Student: The target is the CRISPR-associated endoribonuclease Cas2 from Chromatiaceae: MAFYLVCFDITEDRARYRVGAALLDYGTRVQRSVFEIEVPSGAELERLREAISQELAEDDDCRFYALCKTCRRRSTDTNGERVAYLPAAVLI

The starting nanobody, numbered sequentially along its chain, is: QVQLVESGGGSVQAGGSLRLSCAASGSTSSINSMGWYRQAPGKQRELVAAIYAGGLILYADFVKGRFTISRDNAKNTVYLQMNSLKPEDTAVYYCKAAAKRPGDPDEVDNYWGQGTQVTVSS

Folding the sequences together gives this model.
């Protein structure tokens, strides 16, 4: 399982909704256009990236930032609360 | 909160077809996606196809146009039409639904069916 922070800027409402719905299956929406996800395999990630790429217009963008376990353990919000972690309900 | 009932599995000769069905019940208005995974003996469970809210569809590479996922929203049922079946498609096929939590639309819970055996003989 590899963890990603996914951020996107998509102008068309229907495309933005579809991208958000696909990402939601893999994790949590943490901001309007920002998801924290975990993907089981590289093959599944490739399919997800390709599907999202088909939704993007010329000026749209979607970025996947890989986060390692050490960096995730040190990540907090402005209140000092942990972020970029997997809640027990997401782990089967 | 969501129960899934699969049907349509069985045995077929190579080149044949099967149609899997998965009916969701319970708190179905919160469903974000439905899809199919499979697990062959000694292998890890792998995605076959998924359909997300808004209609985006995702297929595994090994499908190569042979399978088609579809959804009947009125019946909360997803189907997998499997054509040109090969012995390597032999596996237990699981239906999965991801549903948004009540009052927390930013997270989902996953629900799994019991699985249905598909066996393709050469």
């Amino acid at each position: 399982m590899a963890f990603y922070l996914v951020c996107f800027d998509i102008t068309e409402d229907r495309a933005r909704y579809r991208v958000g719905a696909a990402l939601l299956d893999y994790g949590t929406r943490v901001q309007r256009s920002v998801f924290e996800i975990e993907v089981p395999s590289g093959a599944e990630l490739e399919r997800l990236r390709e599907a999202i790429s088909q939704e993007l217009a010329e000026d749209d963008d979607c970025r996947f930032y890989a986060l390692c376990k050490t960096c995730r353990r040190r990540s907090t919000d402005t209140n000092g609360e942990r972020v970029a972690y997997l809640p027990a309900a997401v782990l089967i | 909160q969501v129960q899934l009932v699969e049907s349509g599995g069985g045995s077929v000769q190579a080149g044949g077809s099967l149609r899997l069905s998965c009916a969701a019940s319970g708190s179905t208005s919160s469903i974000n996606s439905m899809g199919w995974y499979r697990q062959a003996p000694g292998k890890q469970r792998e995605l076959v196809a998924a359909i997300y809210a808004g209609g985006l569809i995702l297929y595994a590479d090994f499908v190569k146009g042979r399978f088609t996922i579809s959804r009947d929203n009125a019946k909360n049922t997803v189907y997998l039409q499997m054509n040109s079946l090969k012995p390597e498609d032999t596996a237990v096929y699981y239906c999965k639904a991801a549903a948004k939590r009540p009052g927390d639309p930013d997270e989902v819970d996953n629900y799994w069916g019991q699985g249905t055996q598909v066996t393709v003989s050469s």

Tutor: All structures and effects on binding here are computed, not measured.

Student: What does A99V/D106N do in the binder's CDR3?

Tutor: Predicted affinity rises, making this mutant the incumbent. N106 gives up the aspartate's salt bridge to target R29 but keeps the packing and the backbone-to-backbone hydrogen bond, so that charge pair appears dispensable. Position 99 has no steady contact either way, and the contacts don't explain the gain.

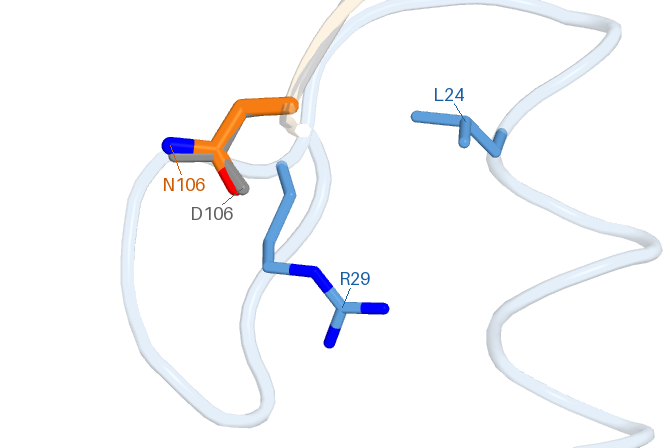
D106N beside target L24 and R29, with the old side chain gray, the new one orange and the target blue. In every panel, a dashed line is a polar contact in that particular model; the discussion ignores those that don't recur across predictions.

Student: What about A53I/N110D?

Tutor: Predicted affinity falls sharply. In CDR2, I53 rests against target Y17 as alanine did, while CDR3 position 110 loses a faint touch on target V90. The branched isoleucine may be too bulky beside that helix, though either swap could be responsible.

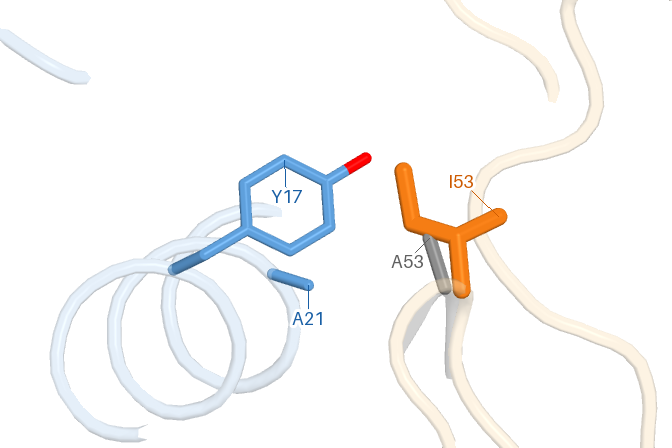
A53I with target Y17 and A21.

Student: And S33R/K96Y?

Tutor: There is a large fall in predicted affinity, and no reliable pose emerges. In the incumbent, S33 of CDR1 hydrogen-bonds to target D25, and K96 of CDR3 forms a salt bridge with it. Tyrosine removes that positive charge and arginine is far longer than serine, which probably disrupts the arrangement around the aspartate.

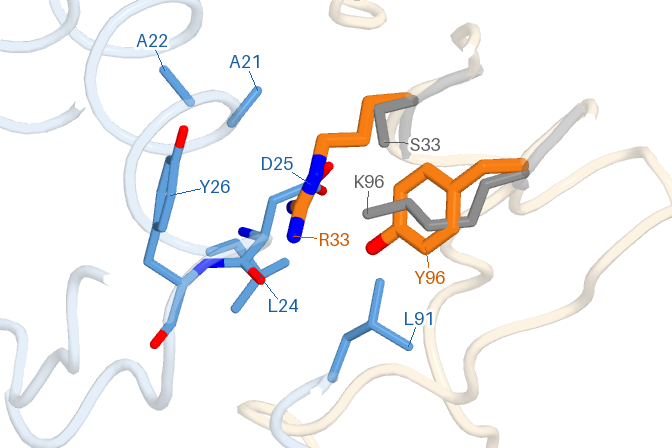
S33R/K96Y overlaid on the incumbent's pose, near target L24, D25 and Y26.

Student: How does S33K/Y52K/I57F fare?

Tutor: Predicted affinity falls steeply, and the mutant cannot be placed with confidence. It replaces both the serine bonded to target D25 and the CDR2 ring lying over target A21, A22 and D25. A flexible lysine is plausibly a poor substitute for that flat surface. Binder I57 only grazed target A51.

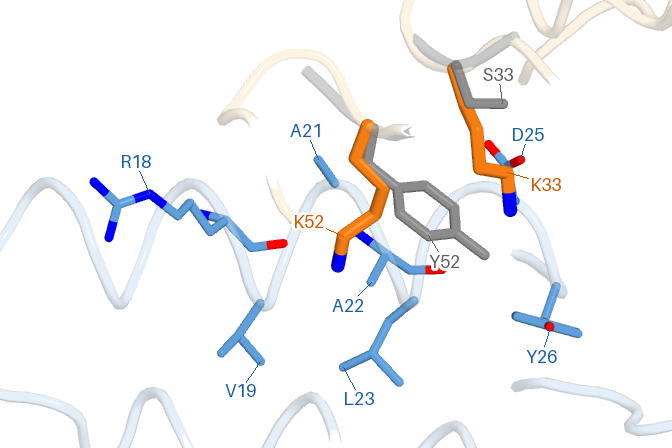
Y52K/S33K overlaid on the incumbent's pose, near target A21, A22 and D25.

Student: What happens with L56K/Y59W in CDR2?

Tutor: Predicted affinity falls a long way, with the pose unresolved. Binder L56 nestles among target R18, A51 and E55, whereas Y59 only brushes target R47. Even charged residues offer hydrocarbon stems to a leucine, and lysine may bring its charge where packing is needed.

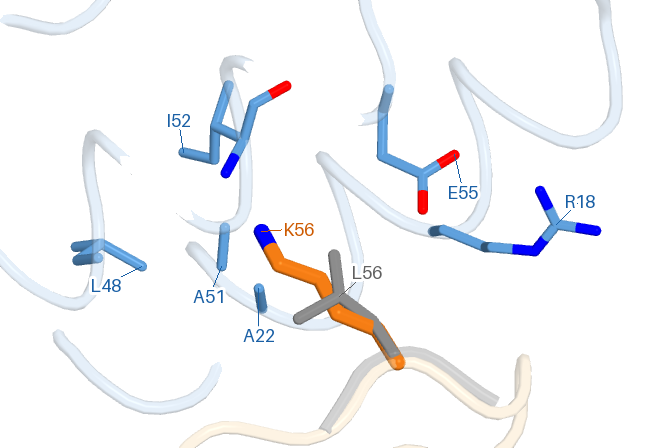
L56K overlaid on the incumbent's pose, among target R18, A22, A51 and E55.

Student: And G54N/I57M/E107D?

Tutor: This brings a steep fall in predicted affinity and no trustworthy pose. Binder G54 skims target Y17 and R18, I57 skims target A51, and CDR3's E107 leans on target T28. Replacing glycine could crowd the helix or strain the loop, and aspartate has less reach than glutamate, but these effects can't be separated.

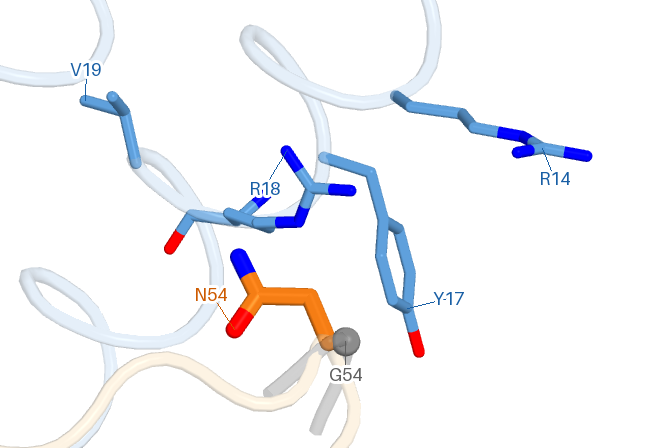
G54N overlaid on the incumbent's pose, near target Y17 and R18.

Student: What comes of A53K/N106D?

Tutor: Predicted affinity falls heavily, and the placement is uncertain. N106D merely restores the aspartate that paired with target R29 in the starting design. Suspicion therefore leans toward A53K, which puts a long, charged chain where a methyl group met target Y17.

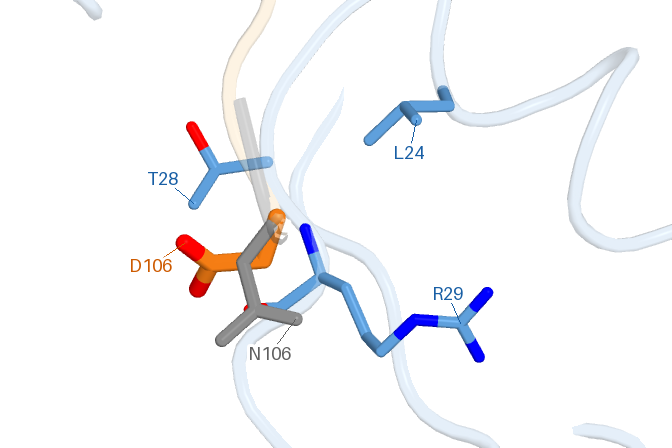
N106D overlaid on the incumbent's pose, beside target L24, T28 and R29.

Student: How about G54P/L56Y/P105L?

Tutor: Predicted affinity falls far below the incumbent's, with no dependable pose. Proline restricts the CDR2 backbone where glycine was flexible, and tyrosine may not fit leucine's place between the target helices. CDR3 also loses a proline that lightly touched target L24. Any of these could contribute.

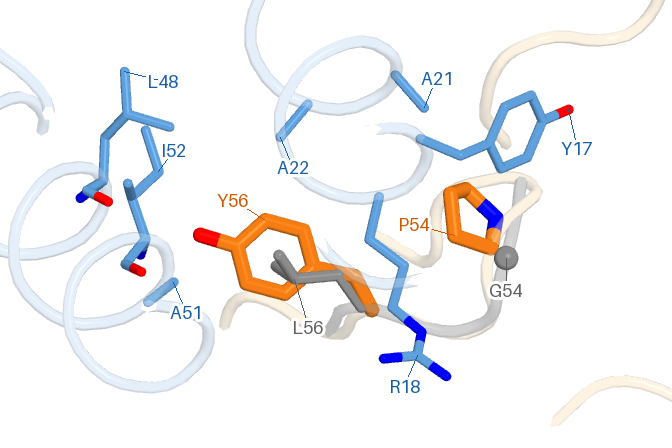
L56Y/G54P overlaid on the incumbent's pose, near target Y17, R18, A22 and A51.

Student: What does A53P/D109T give?

Tutor: A large fall in predicted affinity. P53 still meets target Y17, and CDR3 position 109 has no stable contact before or after, but binder N32 stops packing against target L24. Proline may shift the neighboring loops, although so small a contact change hardly explains the fall.

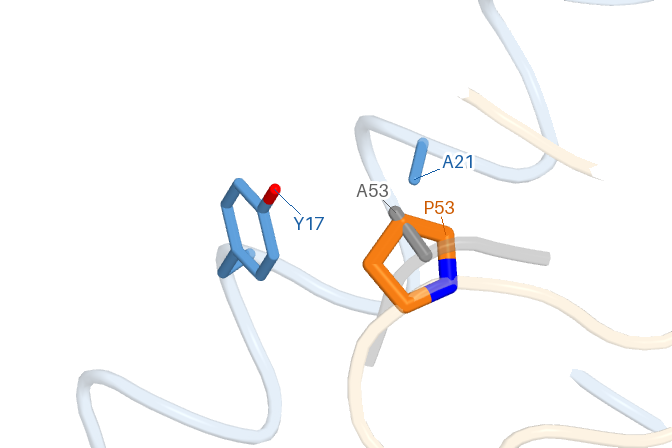
A53P with target Y17 and A21.

Student: And S33A/Y52F/A53K?

Tutor: Predicted affinity falls sharply, leaving no clear pose. Alanine cannot make serine's hydrogen bond to target D25, and lysine again replaces the small residue facing target Y17. Phenylalanine keeps the ring at 52, so it is chemically the mildest swap, but its own effect is hidden here.

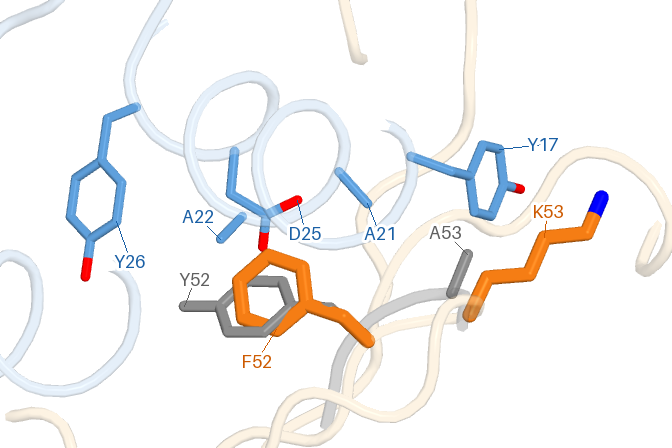
Y52F/A53K overlaid on the incumbent's pose, near target Y17, A21, A22 and D25.

Student: Where does L58Y/R101F land?

Tutor: Its predicted affinity falls greatly, and its pose is unsettled. L58 in CDR2 lies against target R47 and L48, while R101 in CDR3 has no lasting contact. A larger, polar-tipped ring may fit that helical patch poorly, though an indirect effect of R101F remains possible.

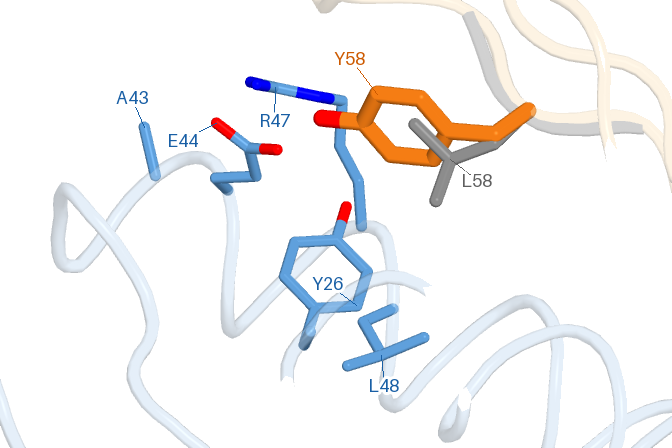
L58Y overlaid on the incumbent's pose, near target E44, R47 and L48.

Student: What about L56S/E107D?

Tutor: Predicted affinity falls steeply, without a credible pose. Serine is probably too small and polar to fill leucine's space among target R18, A51 and E55. E107D also shortens the side chain resting on target T28, so the blame may be shared.

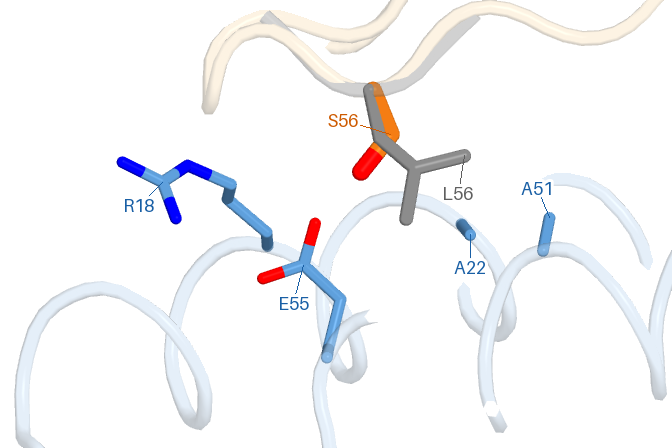
L56S overlaid on the incumbent's pose, among target R18, A22, A51 and E55.

Student: And Y52F/I57S/E107R?

Tutor: Predicted affinity rises, and all three swaps join the incumbent. F52 still covers target A21, A22 and D25, suggesting that the hydroxyl is unnecessary. S57 grazes target A51 as isoleucine did, and R107 keeps the contact with target T28 despite the reversed charge. With contacts so similar, the source of the gain is unclear.

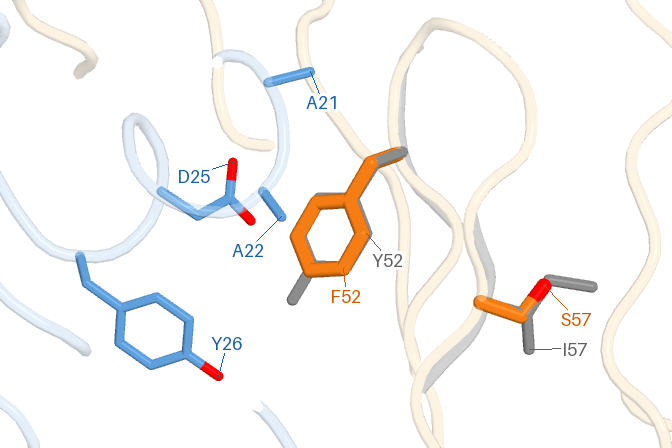
Y52F/I57S with target A21, A22, D25 and Y26.

Student: How does A53V/L56K/Y59F compare?

Tutor: Predicted affinity falls far, and no pose is convincing. Within CDR2, valine enlarges the residue facing target Y17, lysine replaces the leucine between the helices, and position 59 loses a hydroxyl near target R47. The first two disturb closer contacts and seem the likelier causes.

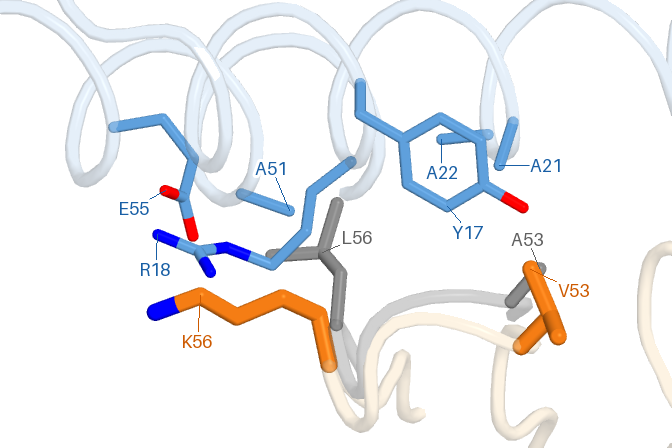
L56K/A53V overlaid on the incumbent's pose, near target Y17, R18, A51 and E55.

Student: What follows from F52T/A53Y/N106L?

Tutor: A severe fall in predicted affinity, with the binding geometry undetermined. Threonine removes the ring over target A21 and A22, while tyrosine adds bulk by target Y17, plausibly spoiling the fit along that helix. Leucine at 106 could in principle keep the backbone bond to target R29, but whether it does is unknown.

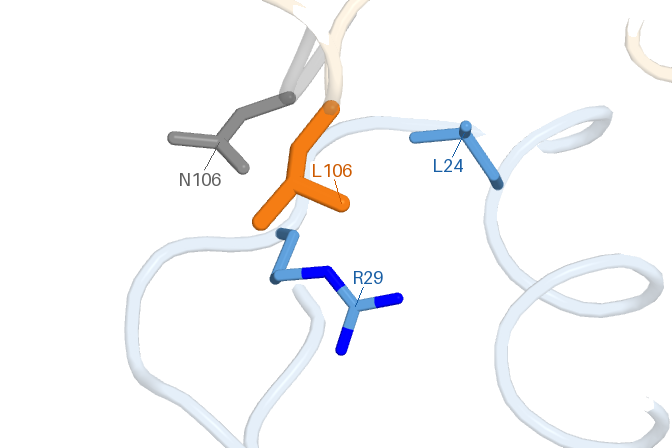
N106L overlaid on the incumbent's pose, beside target L24 and R29.

Student: And A98G/V99I/R107Y in CDR3?

Tutor: Predicted affinity holds about level, so the incumbent stays. Y107 touches target P87 as well as T28, G98 remains at the fringe of target D25, and position 99 still lacks a steady partner. Framework Y37 gains packing and a hydrogen bond with target E44, while binder N32 slips off target L24. These changes may offset one another.

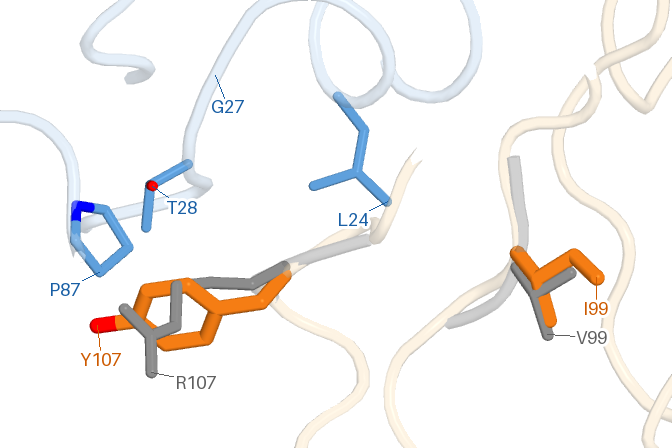
R107Y/V99I with target L24, G27, T28 and P87.

Student: What does Y59K/A98G do?

Tutor: Predicted affinity rises, and this becomes the incumbent. Positions 59 and 98 still only brush target R47 and D25, respectively. Elsewhere, binder Y37 packs against and hydrogen-bonds to target E44, and L56 reaches target A22, while N32 loses target L24 and L58 loses target R47. The binder seems to settle a little differently. The previous mutant also had A98G and the Y37 contact without a net gain, so K59 may help, but no mutant isolates it.

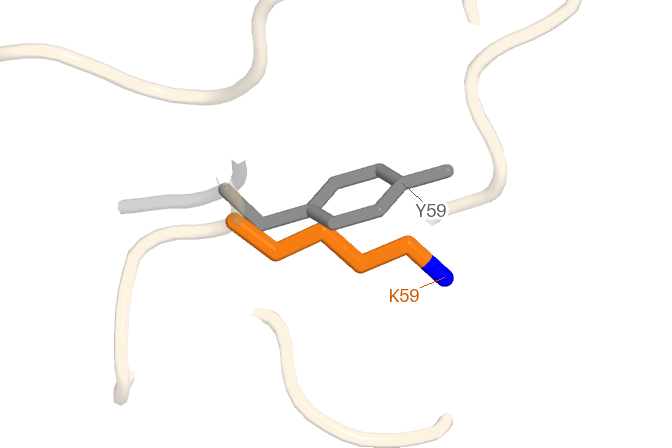
Y59K, with no target residue near enough to be drawn.

Student: And S33R/S57K?

Tutor: Predicted affinity falls sharply. R33 trades serine's hydrogen bond for packing and a salt bridge with target D25, but binder N32 loses its own hydrogen bond to that aspartate. K57 still only skims target A51. Arginine probably crowds a well-arranged polar cluster, so a new salt bridge need not mean an improvement.

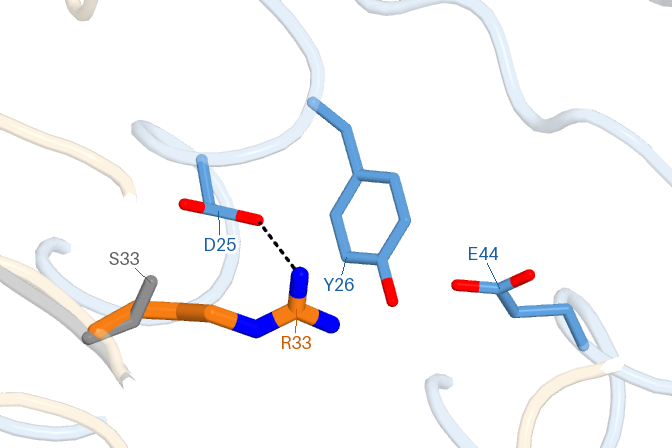
S33R with target D25, Y26 and E44.

Student: Which design comes out best overall?

Tutor: The incumbent carrying Y52F/I57S/Y59K/A98G/A99V/D106N/E107R. Its predicted affinity is far above the starting design's, and its interface is modelled with confidence. Its sequence is: QVQLVESGGGSVQAGGSLRLSCAASGSTSSINSMGWYRQAPGKQRELVAAIFAGGLSLKADFVKGRFTISRDNAKNTVYLQMNSLKPEDTAVYYCKAGVKRPGDPNRVDNYWGQGTQVTVSS

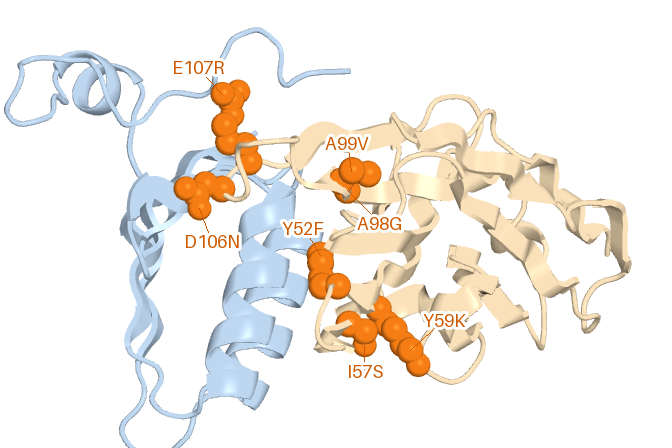
The whole final complex, with the target pale blue, the binder pale orange and side chains that differ from the start as orange spheres.

Student: So what does this target want from a binder?

Tutor: The predictions favor a polar cluster around target D25, with short hydrogen-bonding side chains at binder 32 and 33 and a lysine at 96. Along the target helices, they favor an aromatic ring at binder 52, a small alanine at 53, glycine at 54 and leucines at 56 and 58. The framework contributes too, with Y37 and L47 against target E44 and D61 paired with target R47.

In CDR3, K100 and V108 rest on target L24, and position 106 holds target R29 through its backbone, apparently without needing a negative charge. Position 107 accepts arginine or tyrosine against target T28, and the lightly engaged positions 57, 59 and 98 leave room for change.

Since the swaps always come in groups, the warnings are inferences. The predictions favor avoiding long, charged residues at 33, anything larger than alanine at 53, loss of the ring at 52, and charged, small polar or aromatic replacements for the leucine at 56.